Researcher: The target is a Roadblock/LAMTOR2 domain-containing protein from unclassified Deltaproteobacteria: MFQEILQKISTHVDGVMGCMLLDHDSVPISQIFPNVDEESITMMAVEVTNLLASLKKRNALEEMGQVEEFMLTTERLTALCRIVGGEYILLLALAPNADIERGRTMLRLMSPWIEKIL

The starting design, our template for comparisons, is a 63-residue minibinder: MKKGKDYDIEFKDNSIVLKDPDNGITIEIILKENRRLSEDVKDIVEEILVERFDKVAEFLKKK

Predicted complex (target, then binder):
């Protein structure tokens, strides 16, 4: 079920290095790595999870409310994240030349389908 | 984390953006709703983002 959704995201955006769905304990539920840089993408997912955990631990989320999206752009890759179903993380890793806004759009479009299954 | 770093951070209505152009790094957090954050919370968020940014930059250099 989730694999087909991740596949759709990965094929509708050029430059996808990986796509992951993480549960509320930051454990991968489903993942696709069409390119072989799995280690870098997995480490980015850990850092996104740690960021959200730090915001929660320091009670910043009380004033911030719910985080909806996160983006980290570097010279090597861009990580786009969307929080789905409250605490699940949908992560899309893109090459530097990829269309970031198309990636963002695909995450937004597929989120209701993921949420229906969760 | 903040020591000796030239970065910009901007708190918008529903987003927080940190940019470090020297290292080519941008972090953006988008909130579900518009929020007005206290200065104490802004300081906490900035500290967390700077710490995470340093770790990400170090990690990506190893690859």
């Amino acid at each position: 079920m989730f694999q087909e959704i991740l596949q759709k995201i990965s094929t509708h955006v050029d430059g996808v290095m990986g796509c992951m769905l993480l549960d509320h304990d930051s454990v991968p539920i489903s993942q696709i790595f069409p390119n072989v840089d799995e280690e870098s993408i997995t480490m980015m997912a850990v850092e996104v999870t740690n960021l959200l955990a730090s915001l929660k631990k320091r009670n910043a989320l009380e004033e911030m409310g719910q985080v909806e999206e996160f983006m980290l752009t570097t010279e090597r890759l861009t990580a786009l994240c969307r929080i789905v179903g409250g605490e699940y993380i949908l992560l899309l890793a893109l090459a530097p030349n990829a269309d970031i806004e198309r990636g963002r759009t695909m995450l937004r479009l597929m989120s209701p389908w993921i949420e229906k299954i969760l | 984390m903040k020591k000796g770093k030239d970065y910009d951070i901007e708190f918008k209505d529903n987003s927080i953006v940190l940019k470090d152009p020297d290292n080519g790094i941008t972090i953006e957090i988008i909130l579900k709703e518009n929020r007005r954050l206290s200065e104490d919370v802004k300081d906490i968020v900035e500290e967390i983002l700077v710490e995470r940014f340093d770790k990400v930059a170090e990690f990506l250099k190893k690859k």

How does it sit?

Modeller: Its third strand pairs with target residues E68 to T73. Binder L31, R35, L37 and V45 surround target M64, and the binder's helix lies along target E39 to E63. All structures and binding outcomes here are predictions, without experimental support.

Researcher: Binder I16 grazes target M64, F59 meets target E39, S40 and M43, and K63 pairs with target E39. How would I to W at position 16, F to L at 59 and K to D at 63 fare?

Modeller: Likely far worse than the template. L59 shifts to target M43 and E47, and D63 loses the salt bridge. Leaving target E39 may be costly.

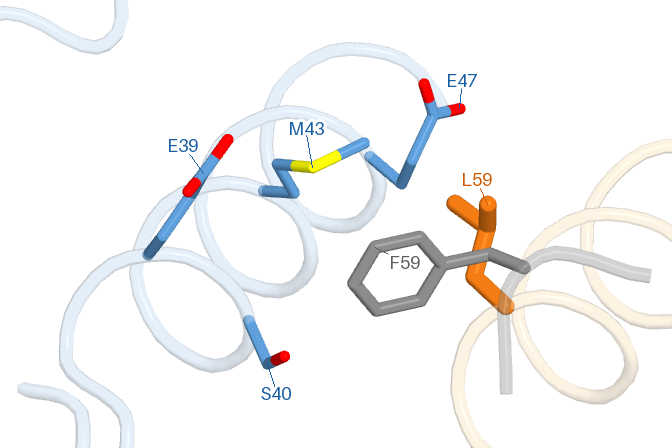
F to L at 59 (old gray, new orange) beside target E39, S40, M43 and E47 (blue). Dashes in these pictures mark polar contacts in a single prediction; the text goes by what most predictions agree on, which may be fewer bonds.

Researcher: Binder R35 and V45 touch target M64; K61 has no steady partner. Weaker or stronger with R to L at position 35, V to S at 45 and K to M at 61?

Modeller: Much weaker, by prediction. L35 still meets target M64 but S45 hardly does, possibly loosening that cluster.

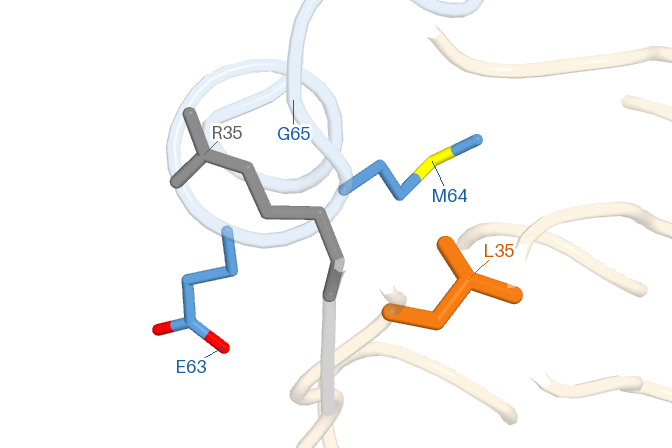
R to L at 35 beside target E63, M64 and G65.

Researcher: Binder L31, R35 and L37 together cover target E63, M64 and V67. Characterise L to F at position 31, R to D at 35 and L to A at 37.

Modeller: Very unfavourable for predicted binding. F31 adds target G65 and Q66, but D35 and A37 make only glancing contact, probably uncovering target M64.

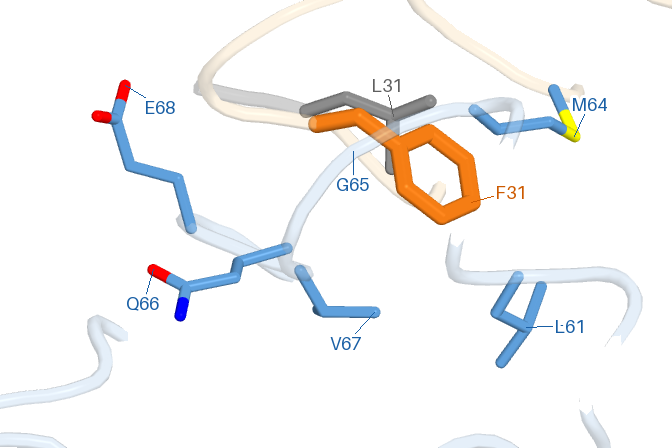
L to F at 31 near target M64 to V67.

Researcher: Binder N23 brushes target E75, while L31 and V45 flank target M64. How would N to R at position 23, L to E at 31 and V to I at 45 compare?

Modeller: Likely worse. R23 and I45 keep the old contacts, but E31 loses target V67. A charge probably suits that greasy patch poorly.

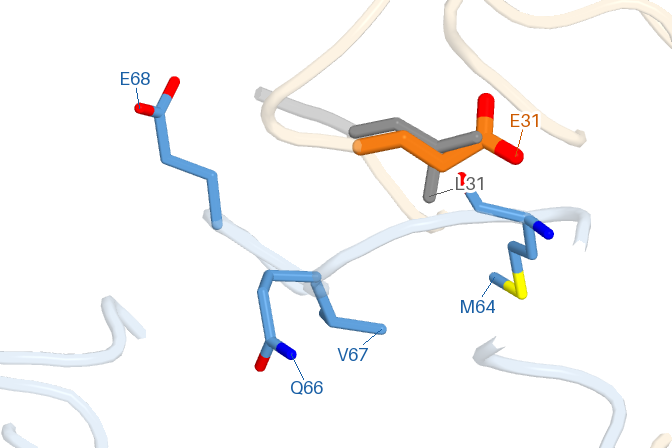
L to E at 31 near target M64 and V67.

Researcher: Binder I25 skims target L72 to T74; L31 and L37 cover target E63, M64 and V67. Weaker or stronger with I to N at position 25, L to F at 31 and L to R at 37?

Modeller: Predicted weaker. N25 settles against target T74 and F31 adds target Q66, but R37 leaves target E63, which may outweigh those gains.

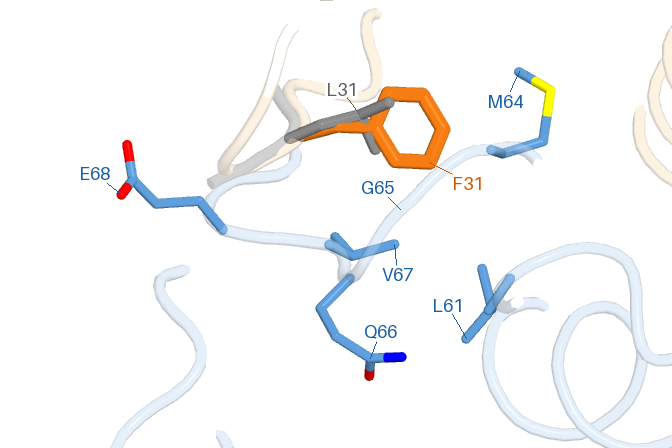
L to F at 31 beside target M64, Q66 and V67.

Researcher: What is the effect of R to L at position 35 alone, where arginine rests on target M64?

Modeller: Modelled binding suffers greatly. L35 retains that contact, but salt bridges to target E47 and R104 vanish elsewhere. This loop position may prefer a polar group.

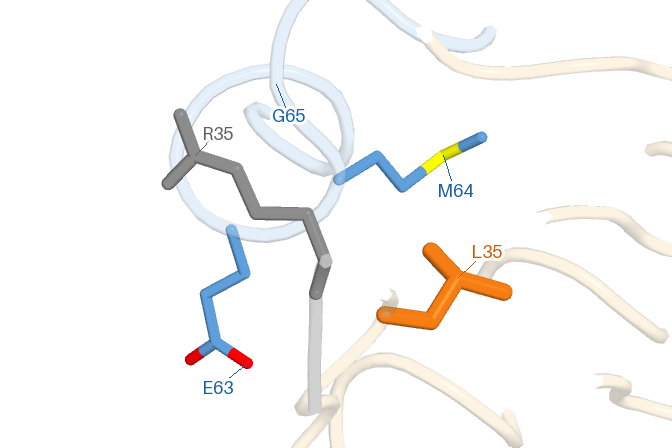
R to L at 35 next to target M64.

Researcher: Binder I48 lies against target S54, L55 and R58. How would I to H at position 48 fare?

Modeller: Likely worse. H48 hydrogen-bonds to target S54 and reaches target L61, but leaves the other two, suggesting the ring fits poorly.

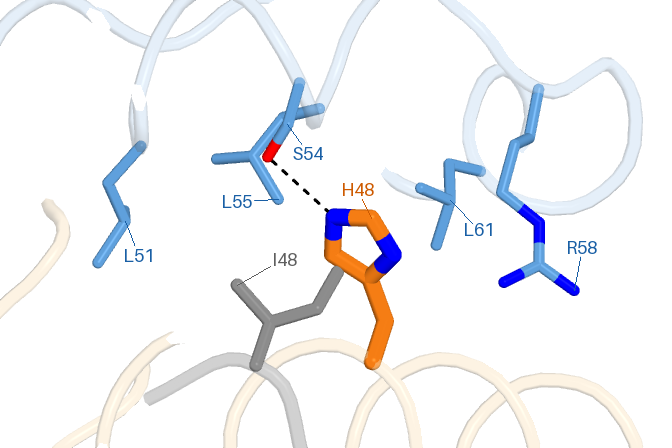
I to H at 48 among target S54, L55, R58 and L61.

Researcher: Binder R35 touches target M64, R52 bridges to target E47 and meets its N50 and L51, and V56 contacts target M44, E47 and L72. Weaker or stronger with R to N at position 35, R to M at 52 and V to A at 56?

Modeller: Neither, by prediction, so the template stays. N35 hydrogen-bonds to target M64's backbone, M52 lies on target E47 and L51, and A56 keeps only target L72. Gains and losses may cancel.

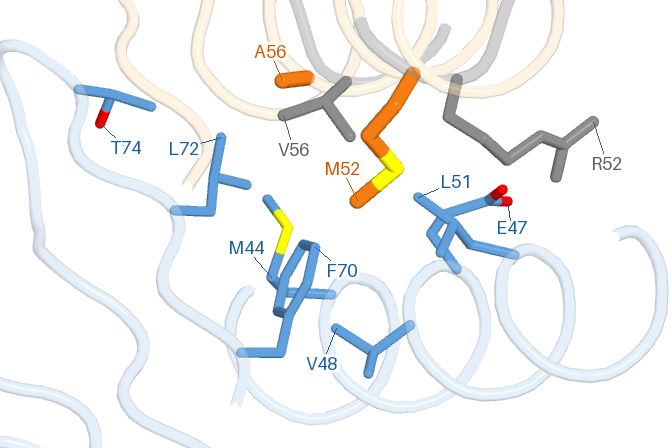
R to M at 52 and V to A at 56 near target E47, L51 and L72.

Researcher: Binder L31 and R35 share target M64, and V41 meets target A60 and E63. Characterise L to T at position 31, R to H at 35 and V to N at 41.

Modeller: Unfavourable: computed binding suffers. H35 moves to target E63, which N41 hydrogen-bonds. T31 loses target V67, perhaps being too short.

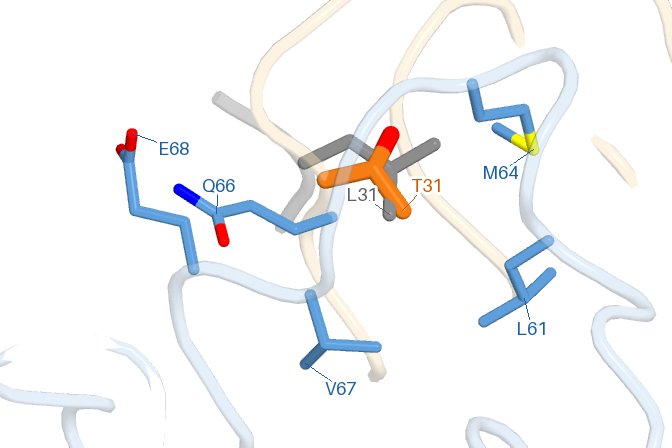
L to T at 31 near target M64 and V67.

Researcher: Binder T26 pairs with target T73, L49 touches target L51, and V56 meets target M44, E47 and L72. How would T to Q at position 26, L to W at 49 and V to Y at 56 do?

Modeller: Likely worse. The backbone pairing survives, but W49 has no steady contact and Y56 keeps only target E47. The rings may be too bulky.

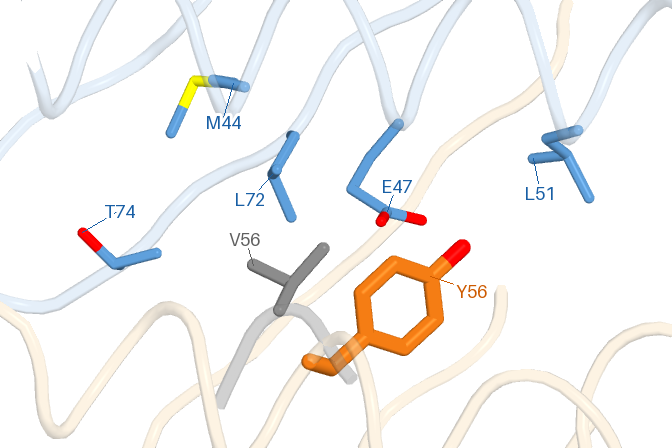
V to Y at 56 near target M44, E47 and L72.

Researcher: Binder I25 skims the target's strand, V45 touches target M64, and binder E47 pairs with target R58. Weaker or stronger with I to L at position 25, V to P at 45 and E to K at 47?

Modeller: Predicted far weaker, and this variant cannot be placed reliably. Proline may disrupt the helix, and lysine may repel target R58.

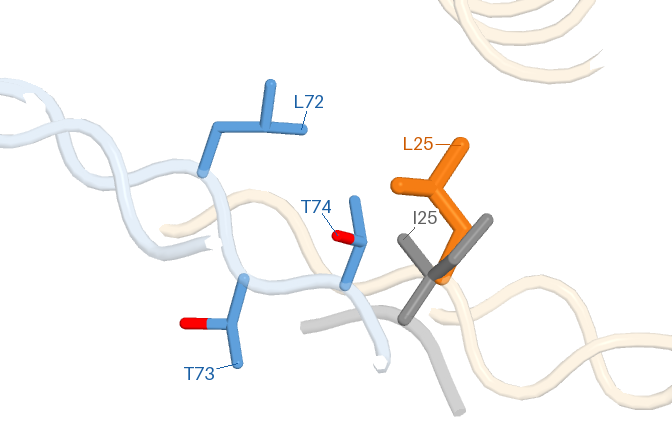
I to L at 25 with target L72, T73 and T74.

Researcher: Binder L37 sits on target E63 and M64. What does L to Y at position 37 do?

Modeller: Expected binding suffers. Y37 keeps only target M64, and binder V41 leaves target A60, so the ring may unsettle nearby packing.

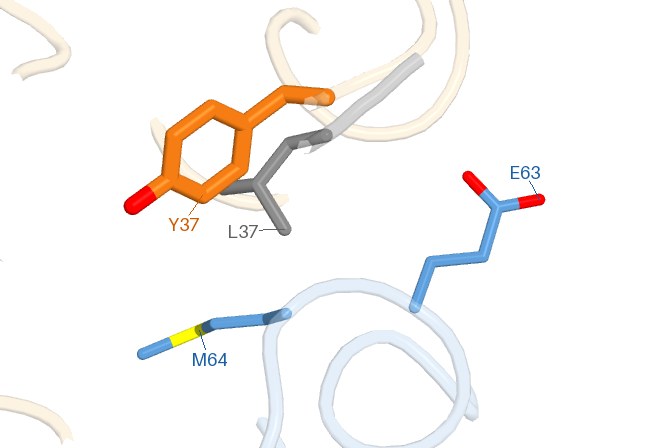
L to Y at 37 beside target E63 and M64.

Researcher: Binder L31 spans target M64 and V67. How would L to I at position 31 fare?

Modeller: Likely worse. I31 trades target V67 for G65, suggesting that shape matters as well as greasiness.

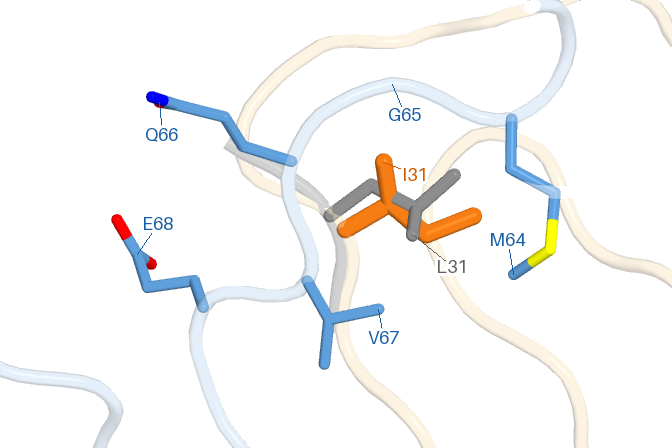
L to I at 31 near target M64, G65 and V67.

Researcher: Weaker or stronger with R to Y at position 35, replacing the arginine against target M64?

Modeller: Weaker, as modelled. Y35 still touches that methionine, but binder V45 no longer does. A rigid ring may fit less well than a flexible polar chain.

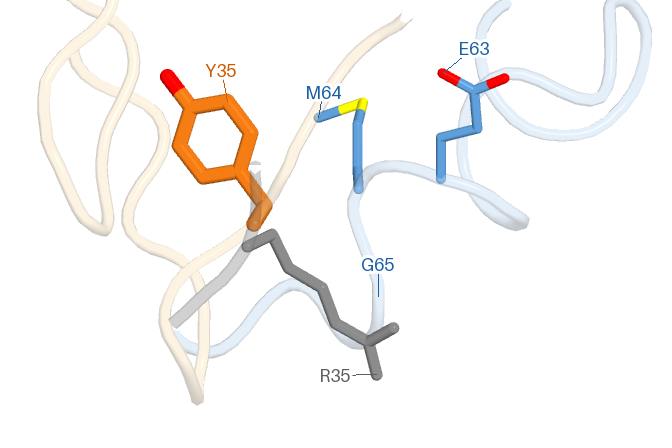
R to Y at 35 beside target E63, M64 and G65.

Researcher: Binder F53 has no steady target contact. Characterise F to V at position 53.

Modeller: Favourable: predicted binding improves, and this variant becomes the template. V53 also lacks a partner, and binder V45 loses target M64, so the contacts don't explain the gain.

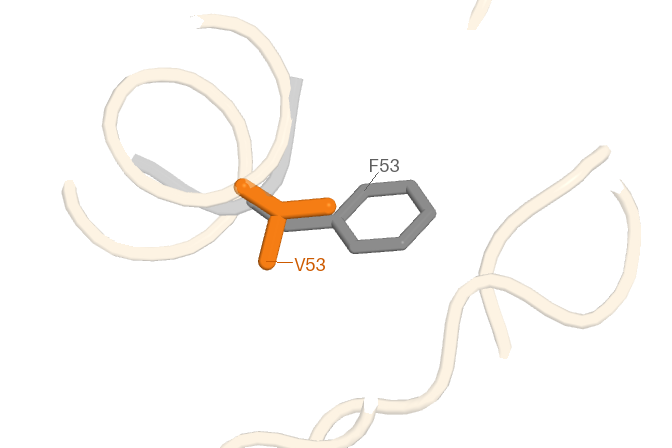
F to V at 53, with no target residue close enough to draw.

Researcher: Binder I30 pairs with target E68 and E69, K32 with target Q66, and F59 covers target E39, S40 and M43. How would I to V at position 30, K to R at 32 and F to K at 59 compare?

Modeller: Likely on par, so they aren't kept. Backbone pairing holds, while R32 and K59 form salt bridges to target E68 and E47 respectively, perhaps offsetting the lost aromatic packing.

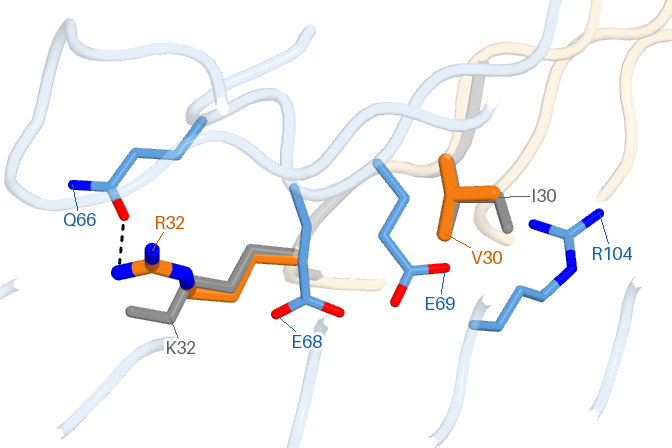
I to V at 30 and K to R at 32 near target Q66, E68 and E69.

Researcher: Binder I27 touches target F70 and L72, E28 meets target M71 and R104, and I48 contacts target S54, L55 and R58. Weaker or stronger with I to L at position 27, E to Q at 28 and I to D at 48?

Modeller: Predicted stronger, giving a new template. L27 meets target L51 and L72, and Q28 keeps only its backbone bond to target M71. D48 hydrogen-bonds to target S54 and, unlike histidine, retains target L55 and forms a salt bridge with target R58. That charge match may help, though no mutation is isolated.

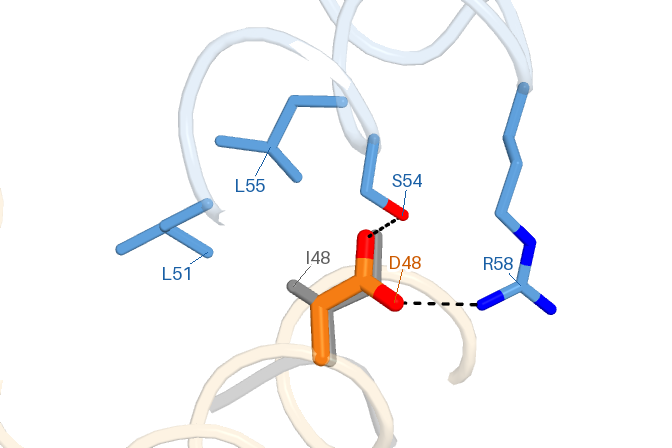
I to D at 48 among target S54, L55 and R58.

Researcher: Which design is best overall?

Modeller: The one carrying L27, Q28, D48 and V53, predicted to bind far better than the start: MKKGKDYDIEFKDNSIVLKDPDNGITLQIILKENRRLSEDVKDIVEEDLVERVDKVAEFLKKK

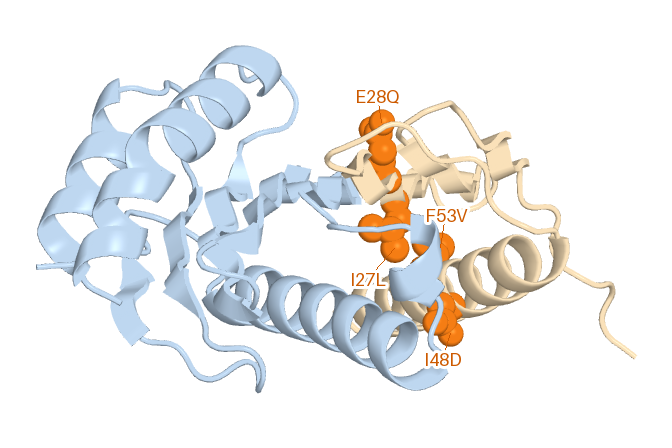
The final complex, target pale blue and binder pale orange, with changed side chains as orange spheres.

Researcher: What does this target want from a binder?

Modeller: The predictions favour backbone pairing along binder positions 26 to 32, with hydrophobic side chains at 27 and 29. Around target M64, they favour leucine at 31 and 37 and arginine at 35, where asparagine may be tolerated. On the binder's helix, they favour acids at 47 and 48 facing target R58, modest hydrophobic residues at 45, 49 and 56, and valine over phenylalanine at 53.

They disfavour isoleucine at 31, leucine or tyrosine at 35, tyrosine at 37 and histidine at 48. Proline at 45 and large rings at 49 and 56 also look risky, though that evidence comes only from combined mutations.